The starting design was a 63-residue minibinder with three helices, modelled against a putative DNA-binding protein from Brevibacillus. The target sequence may represent one domain of that protein.

Target: MILLETVGQRIRKLRKANNWTQEQFANRVNVSPQKVSNWERDYTSPSVEDIARIAQICNTESDYILTGRTSPLTSSAKSDKHLSEFENLFFFELDKLSEEDKKKALEHVRYLRYIAEQQK

Starting design: SNLSPRESREIGMEIMRTMREIARIMSERQMRREIEKRAKSLSPRAVLIARAALAKAYVEANQ

Folding the sequences together gives this model.
């Protein structure tokens, strides 16, 4: 079993590939520079929301940041593979919720759909 | 608990399906704002789950 990089190391690589300082990167992600520093040193972990923003800003995939799996320019079949891995992580976290919290999460998401539909 | 493993997975699938529907209607920034407004009414892990589903839905939309 080989574990090559941490999440923080991948974030640092993405930042450096764009020639950004930690402060410049933090501003683009809308977090403090200290939060970026802590991520890169593996002192704290970014939230899933932070990972999505980093992926968008750096033109990469949340799956790469989460798992380290490289996704070169590839077919939609490889895109489906990344989504499947993300789904596995999602269900792993979902299974940790109590029955009541699972139902509350679904109720919340349905309410968000209602709000979204009101703005259509 | 009263939920079977199958029922629990069905809840997860419905959450993901619903977030994909929202992604076709509302921008990611707007939906993140709505989730944050309601984060205090949910457990921390339920908020994490909602954020994960949102991230997946918008990553899909950008492919």
């Amino acid at each position: 079993m080989i574990l090559l990089e941490t999440v923080g190391q991948r974030i640092r690589k993405l930042r450096k590939a764009n020639n950004w300082t930690q402060e410049q990167f933090a501003n683009r992600v809308n977090v403090s520079p200290q939060k970026v520093s802590n991520w890169e040193r593996d002192y704290t972990s970014p939230s899933v929301e932070d990972i999505a923003r980093i992926a968008q800003i750096c033109n990469t995939e949340s799956d790469y940041i989460l798992t380290g799996r490289t996704s070169p320019l590839t077919s939609s079949a490889k895109s489906d593979k990344h989504l499947s891995e993300f789904e596995n992580l999602f269900f792993f976290e979902l299974d940790k919720l109590s029955e009541e919290d699972k139902k509350k999460a679904l109720e919340h998401v349905r309410y968000l759909r209602y709000i979204a539909e009101q703005q259509k | 608990s009263n939920l079977s493993p199958r029922e629990s997975r069905e809840i997860g699938m419905e959450i993901m399906r619903t977030m994909r529907e929202i992604a076709r209607i509302m921008s990611e920034r707007q939906m993140r704002r709505e989730i944050e407004k309601r984060a205090k009414s949910l457990s921390p892990r339920a908020v994490l789950i909602a954020r994960a589903a949102l991230a997946k839905a918008y990553v899909e939309a950008n492919q």

The binder sat mainly against two helices near the target's C-terminus. Its first helix laid Ile11, Ile15, Met16 and Ile22 along a nonpolar surface that included target Phe90, Leu106, Val109 and Leu112, while Glu14 and Glu21 formed salt bridges with target Arg110 and Arg113. Its second helix met target His108, Tyr111 and Leu112, and its third ran across target Leu83, Phe86 and Leu97. All structures and binding outcomes described here were computed, and none was measured. Each candidate carried one mutation in the binder and was compared with the working design, the best sequence found up to that point.

The first candidate, Pro44→Ile, ranked higher than the starting design. The proline, in the third helix, had made no consistent contact, whereas isoleucine lay against target Asp101, Lys104 and Ala105. The binder repositioned, bringing its Ala39 and Leu48 onto target His108 and taking its Met19 off target Val109. A larger nonpolar side chain probably helped by covering the alanine and the hydrocarbon part of the lysine, although removing proline may also have altered the helix. This candidate became the working design.

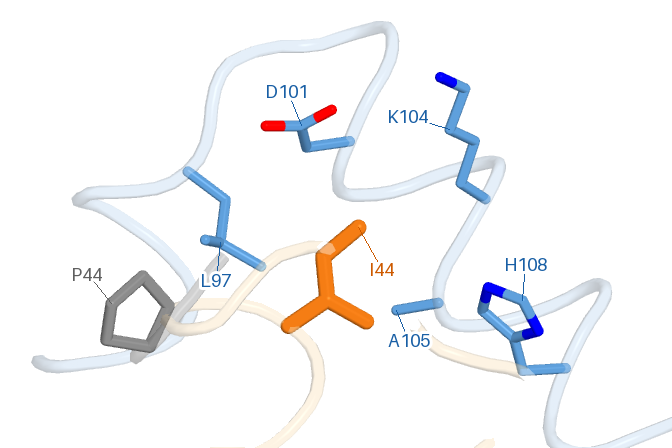
Pro44→Ile, with the old side chain in gray, the new one in orange, and target Leu97, Asp101, Lys104, Ala105 and His108 in blue. In every panel, a dashed line is a polar contact in that particular model; some don't hold up in repeat predictions, and the text doesn't count them.

Ile15→Thr, in the first helix, came out behind in the prediction. Isoleucine had touched target Ala105, Leu106 and Val109, but threonine retained only Val109, and the binder moved. Both side chains branch at the β-carbon, yet threonine is shorter and carries a hydroxyl group, which probably made it a poor fit for this nonpolar patch. Ile15 was kept.

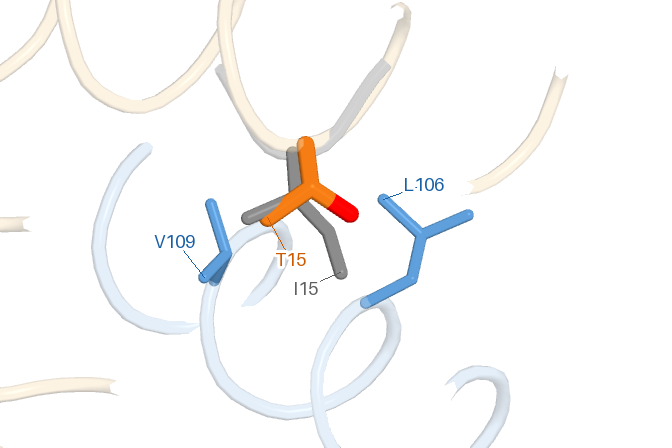
Ile15→Thr beside target Leu106 and Val109.

Ala55→Ser, in the third helix, ranked lower and was discarded. Neither residue held a lasting contact with the target in this comparison. The binder settled differently, with its Met26 and Glu34 leaving target Leu112, among other changes. Serine favors a helix less than alanine does, so the effect may have arisen within the binder itself.

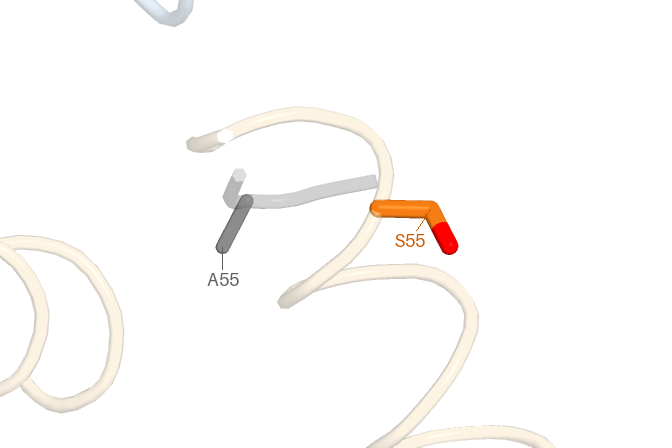
Ala55→Ser, with no target residue near enough to be drawn.

Arg17→Asp left the ranking about where it was. This first-helix position did not engage the target consistently with either charge, which may explain why a reversal was tolerated. The salt bridge between binder Glu21 and target Arg113 disappeared, while binder Met19 regained target Val109. The working design retained arginine.

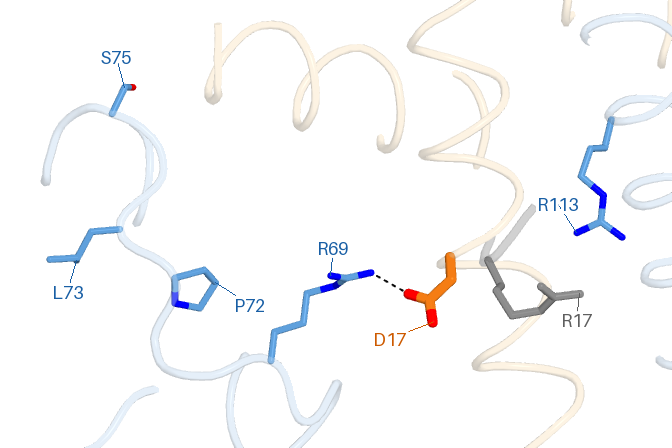
Arg17→Asp with target Arg69, Pro72, Leu73, Ser75 and Arg113.

The mutation Glu10→Ile was expected to hurt binding and was dropped. Neither side chain at this first-helix position stayed in touch with the target, so the added hydrophobic surface found no partner there. The binder's placement changed, but the contacts offered no explanation for the decline.

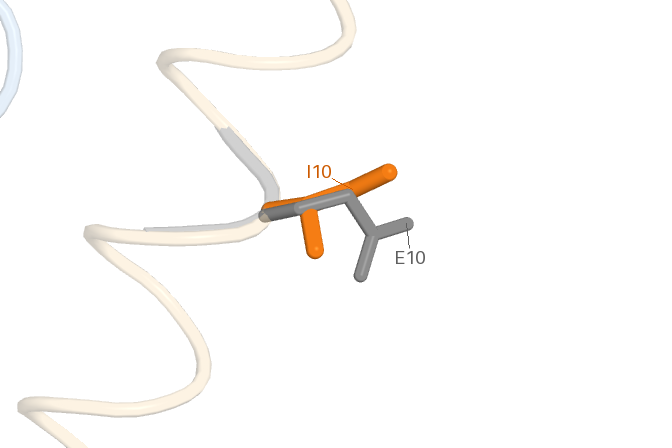
Glu10→Ile, with no target residue close enough to appear.

With Arg51→Leu, the candidate ranked far higher. Arginine in this third-helix position had touched only target Phe90, whereas leucine fitted against Phe90, Glu93 and Leu94. As the binder shifted, its Met16 and Arg20 reached target Phe86 and its Met19 reached target Phe90, although its Ile15 left target Val109. Replacing a long, charged side chain with a compact hydrocarbon probably let the binder close over the phenylalanines without burying a charge. This became the working design, now carrying Pro44→Ile/Arg51→Leu.

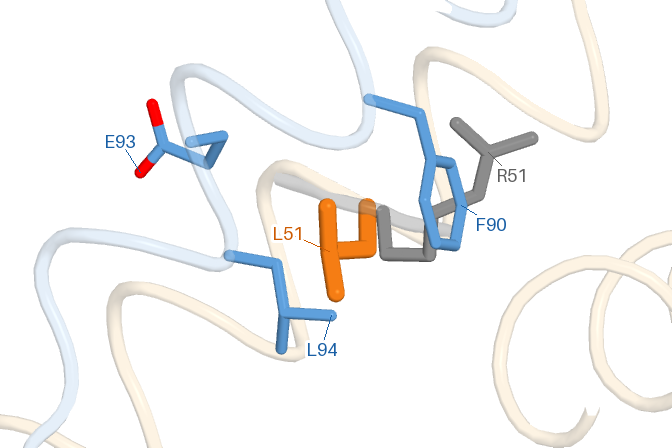
Arg51→Leu beside target Phe90, Glu93 and Leu94.

At the same position, Leu51→Lys came out far behind in the prediction. Like arginine, lysine touched target Phe90 but missed Glu93 and Leu94. Binder Met16 also lost target Phe86, and binder Met19 lost target Phe90; a new hydrogen bond from binder Ser8 to target Asp95 did not make up the difference. Together, the three residues suggested that this site preferred nonpolar character to positive charge, even with a glutamate nearby. Leucine stayed.

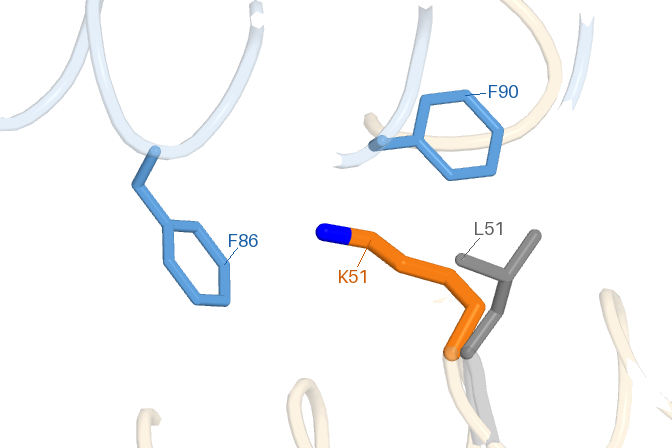
Leu51→Lys with target Phe86 and Phe90.

Gln30→Asn, in the second helix, made no appreciable difference to the ranking. Glutamine had only grazed target Gln119, and the shorter amide did the same. So slight a contact probably had little to gain or lose from the removal of a methylene group, and the mutation was not adopted.

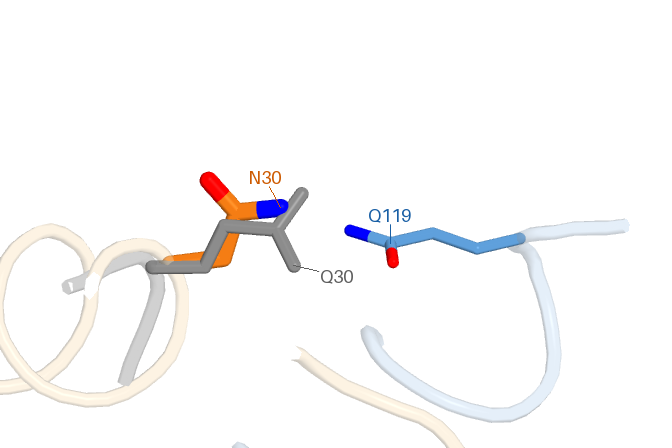
Gln30→Asn near target Gln119.

Met26→Val ranked roughly level with the working design. From the loop after the first helix, methionine had reached target Leu112 and Ala116, while valine reached only Ala116. The hydrogen bond from binder Arg38 to target His108 was also lost. The longer reach of methionine appeared dispensable, but with no gain from valine, Met26 remained.

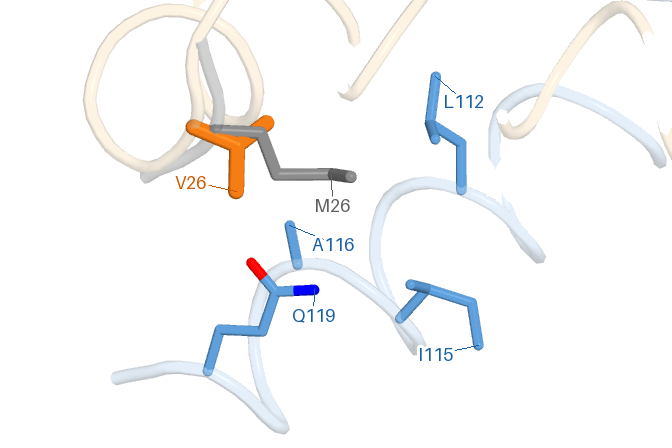
Met26→Val with target Leu112, Ile115, Ala116 and Gln119.

Leu3→Lys was expected neither to help nor to hurt. Leucine, in the binder's N-terminal loop, had rested against target Lys103. The new lysine had no regular partner, and binder Ile11 picked up the contact with Lys103. The loop's contribution was probably small or easily replaced, and the working design went on unchanged.

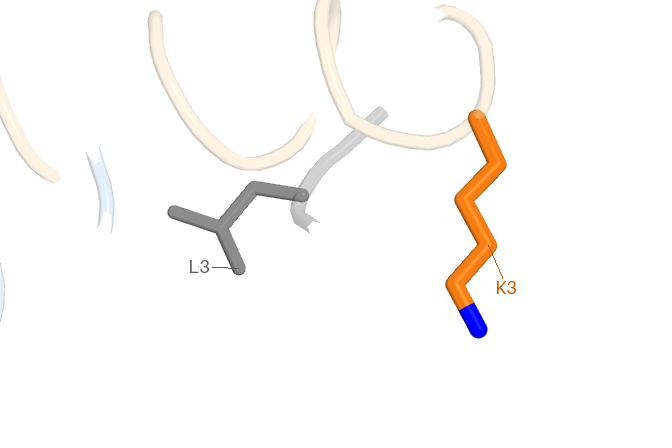
Leu3→Lys, with no target residue within drawing range.

The candidate bearing Val47→Arg came out about even in the prediction. Valine, in the third helix, had touched target Glu93 and Leu97. Arginine preserved those contacts and formed a salt bridge with Glu93, but it also lay against the positive target Lys96. Attraction and repulsion may have offset each other, and valine was retained.

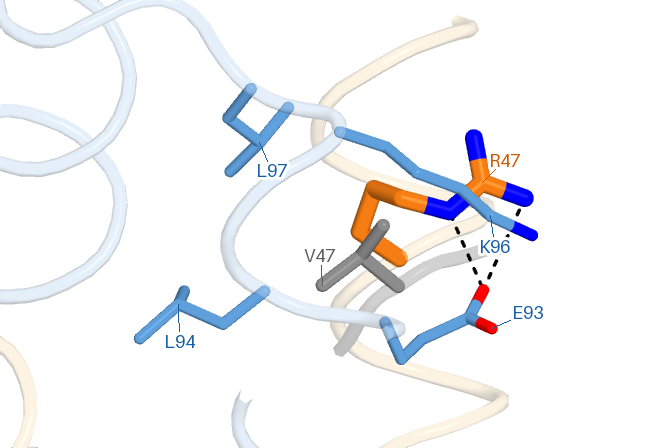
Val47→Arg among target Glu93, Leu94, Lys96 and Leu97.

Gln30→Thr neither raised nor lowered the ranking appreciably. Threonine brushed target Gln119 as lightly as glutamine and asparagine had. Elsewhere, binder Met26 gained target Ile115 and binder Leu54 lost target Val48. The position seemed indifferent among these polar side chains, and Gln30 stayed in place.

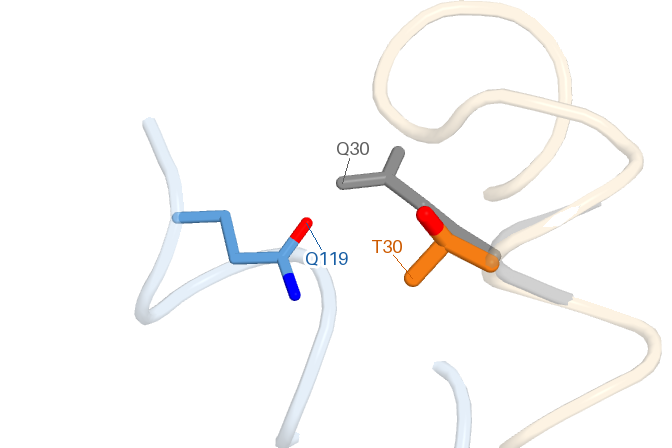
Gln30→Thr near target Gln119.

For Glu34→Leu, in the second helix, predicted binding was essentially unchanged. Leucine met the same target residues as glutamate, Leu112 and Ile115. It might seem the better match for such partners, but binder Met26 and Met31 both lost their hold on Leu112, so the mutation may simply have redistributed the packing. It was not carried forward.

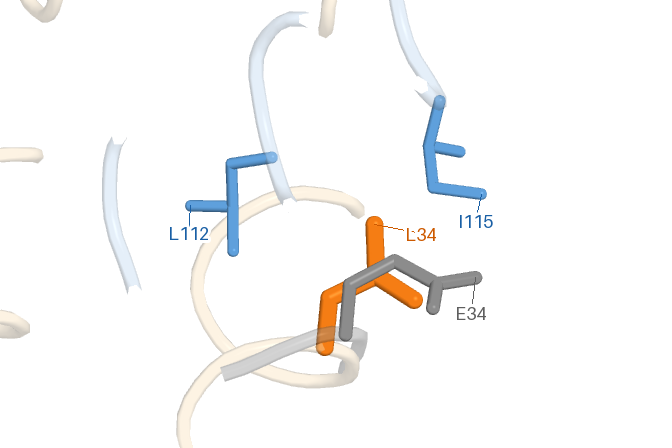
Glu34→Leu beside target Leu112 and Ile115.

Ile22→Lys ranked lower than the working design. Isoleucine, late in the first helix, had lain against target Leu112 and Arg113. Lysine kept both, reached target Ala116 and hydrogen-bonded to the backbone of Leu112, but binder Met26 and Met31 came away from that leucine. A charge in this nonpolar cluster, next to a target arginine, probably cost more than the hydrogen bond returned. Ile22 was kept.

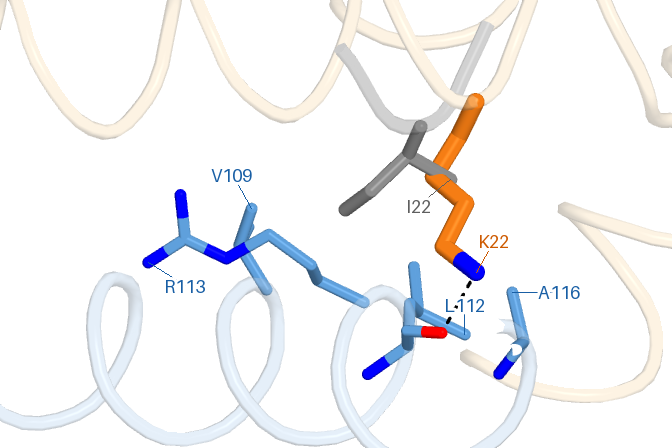
Ile22→Lys with target Val109, Leu112, Arg113 and Ala116.

Ile25→Asp had no clear effect on the ranking. At the end of the first helix, isoleucine had touched target Ala116. Aspartate exchanged that contact for a salt bridge with target Lys120, while coming close to the negative target Glu117. These changes at the interface rim may have roughly balanced, and the mutation was set aside.

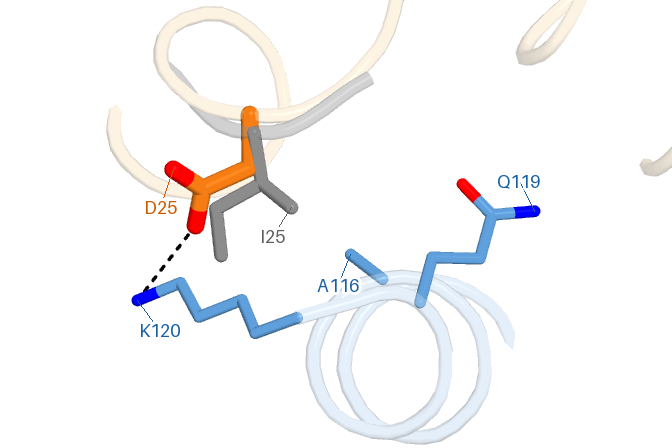
Ile25→Asp near target Ala116, Gln119 and Lys120.

Arg38→Gly finished about level in the prediction. The second-helix arginine had hydrogen-bonded to target His108 and lain against both that histidine and Tyr111, whereas glycine scarcely met the histidine. Binder Tyr58 gained a contact with target His82. The arginine's interactions apparently contributed less than their appearance suggested, though it remained in the working design.

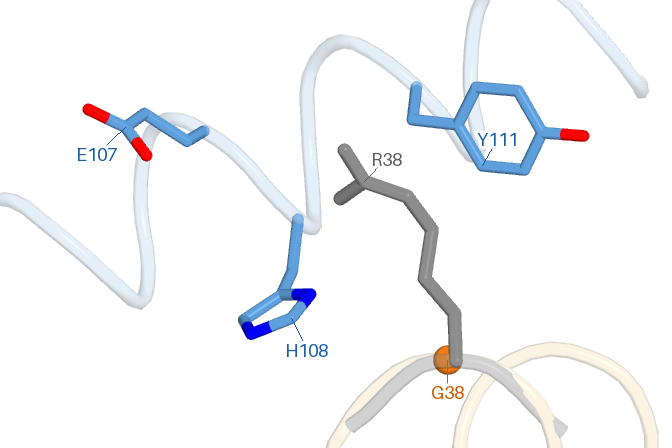
Arg38→Gly with target Glu107, His108 and Tyr111.

Met19→Val, in the first helix, ranked about the same and was not adopted. Valine maintained methionine's contact with target Phe90 and added target Val109, while binder Leu54 lost target Val48. Either hydrophobic side chain seemed able to serve this nonpolar surface.

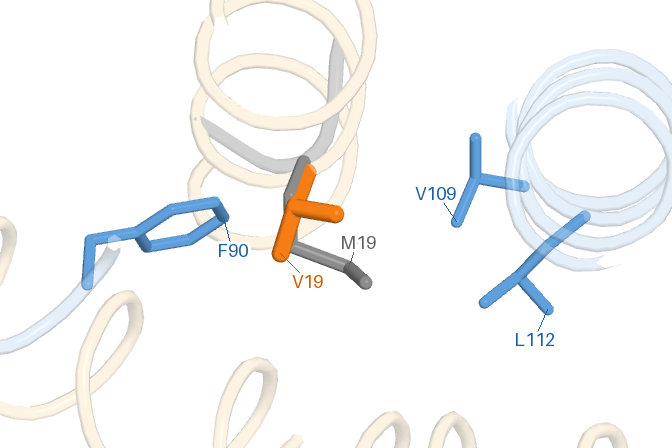
Met19→Val among target Phe90, Val109 and Leu112.

Ile25→Leu produced no meaningful change in predicted binding. Leucine kept the contact with target Ala116 and extended to target Lys120. Since isoleucine, leucine and aspartate all fared similarly, this edge position probably placed few demands on its side chain. Isoleucine was left in place.

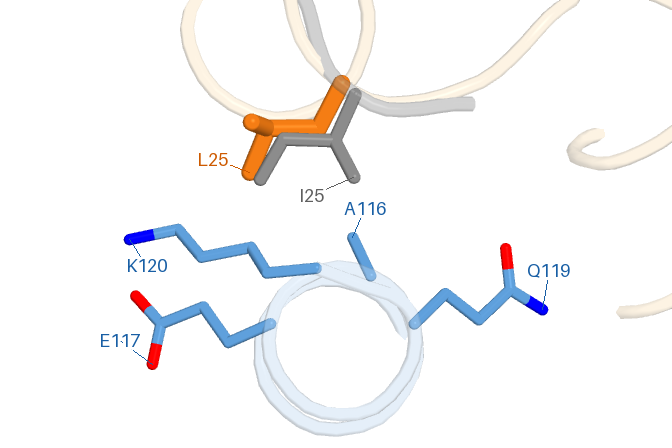
Ile25→Leu with target Ala116, Glu117, Gln119 and Lys120.

Val47→Phe came out behind in the prediction and was discarded. The ring kept valine's contacts with target Glu93 and Leu97 and reached on to Leu94 and Ala105. However, binder Ile15 lost target Leu94, binder Met19 lost target Phe90, and binder Ala50 lost target Glu93. Because the long but flexible arginine had been tolerated here, the likely problem was a rigid ring crowding into space that other binder residues used.

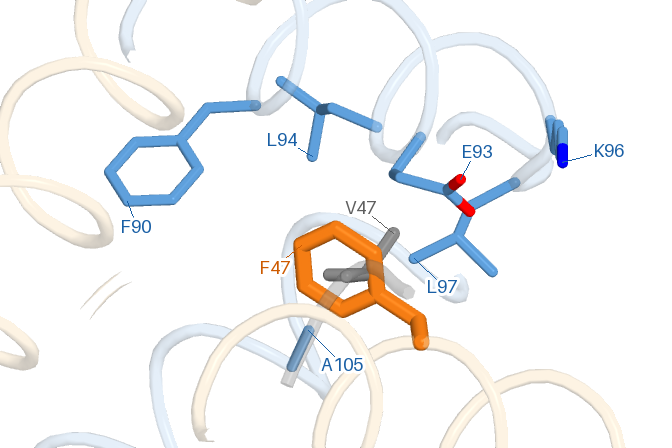
Val47→Phe among target Phe90, Glu93, Leu94, Lys96, Leu97 and Ala105.

The best design overall was therefore Pro44→Ile/Arg51→Leu, which ranked far higher than the starting design and had a confidently predicted interface.

Final design: SNLSPRESREIGMEIMRTMREIARIMSERQMRREIEKRAKSLSIRAVLIALAALAKAYVEANQ

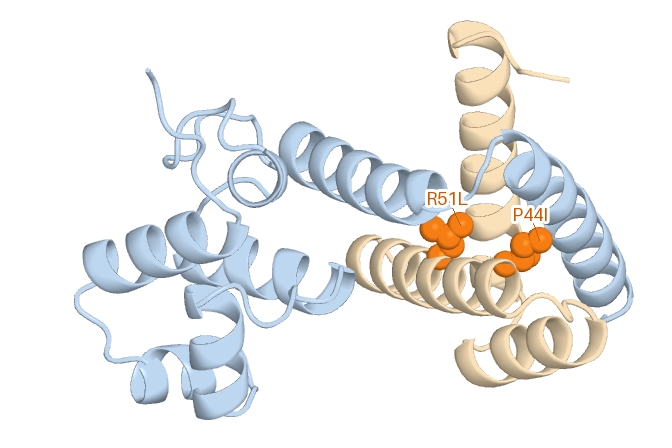
The final complex, with the target in pale blue, the binder in pale orange, and the side chains of Pro44→Ile/Arg51→Leu as orange spheres.

The predictions favored a binder that covered the target's nonpolar surface, from Phe86 and Phe90 through Leu94 to Leu112, with well-fitted aliphatic side chains. The strongest preference was for leucine at binder position 51, against target Phe90 and Leu94. Isoleucine was favored over proline at position 44, beside target Ala105; over threonine at position 15, against target Leu106 and its neighbors; and over lysine at position 22, against target Leu112. Binder Met16, Leu54 and Tyr58 also covered target Phe86, but were never varied. Binder positions 3, 17, 19, 25, 26, 30, 34 and 38 tolerated the substitutions tried, and new salt bridges from positions 25 and 47, each beside a like charge, brought no predicted gain. The changes to avoid, according to the predictions, were positive charge at binder positions 51 and 22, a small polar residue at 15, and a bulky ring at 47, along with serine at 55 and isoleucine at 10, whose costs were not explained by direct contact with the target.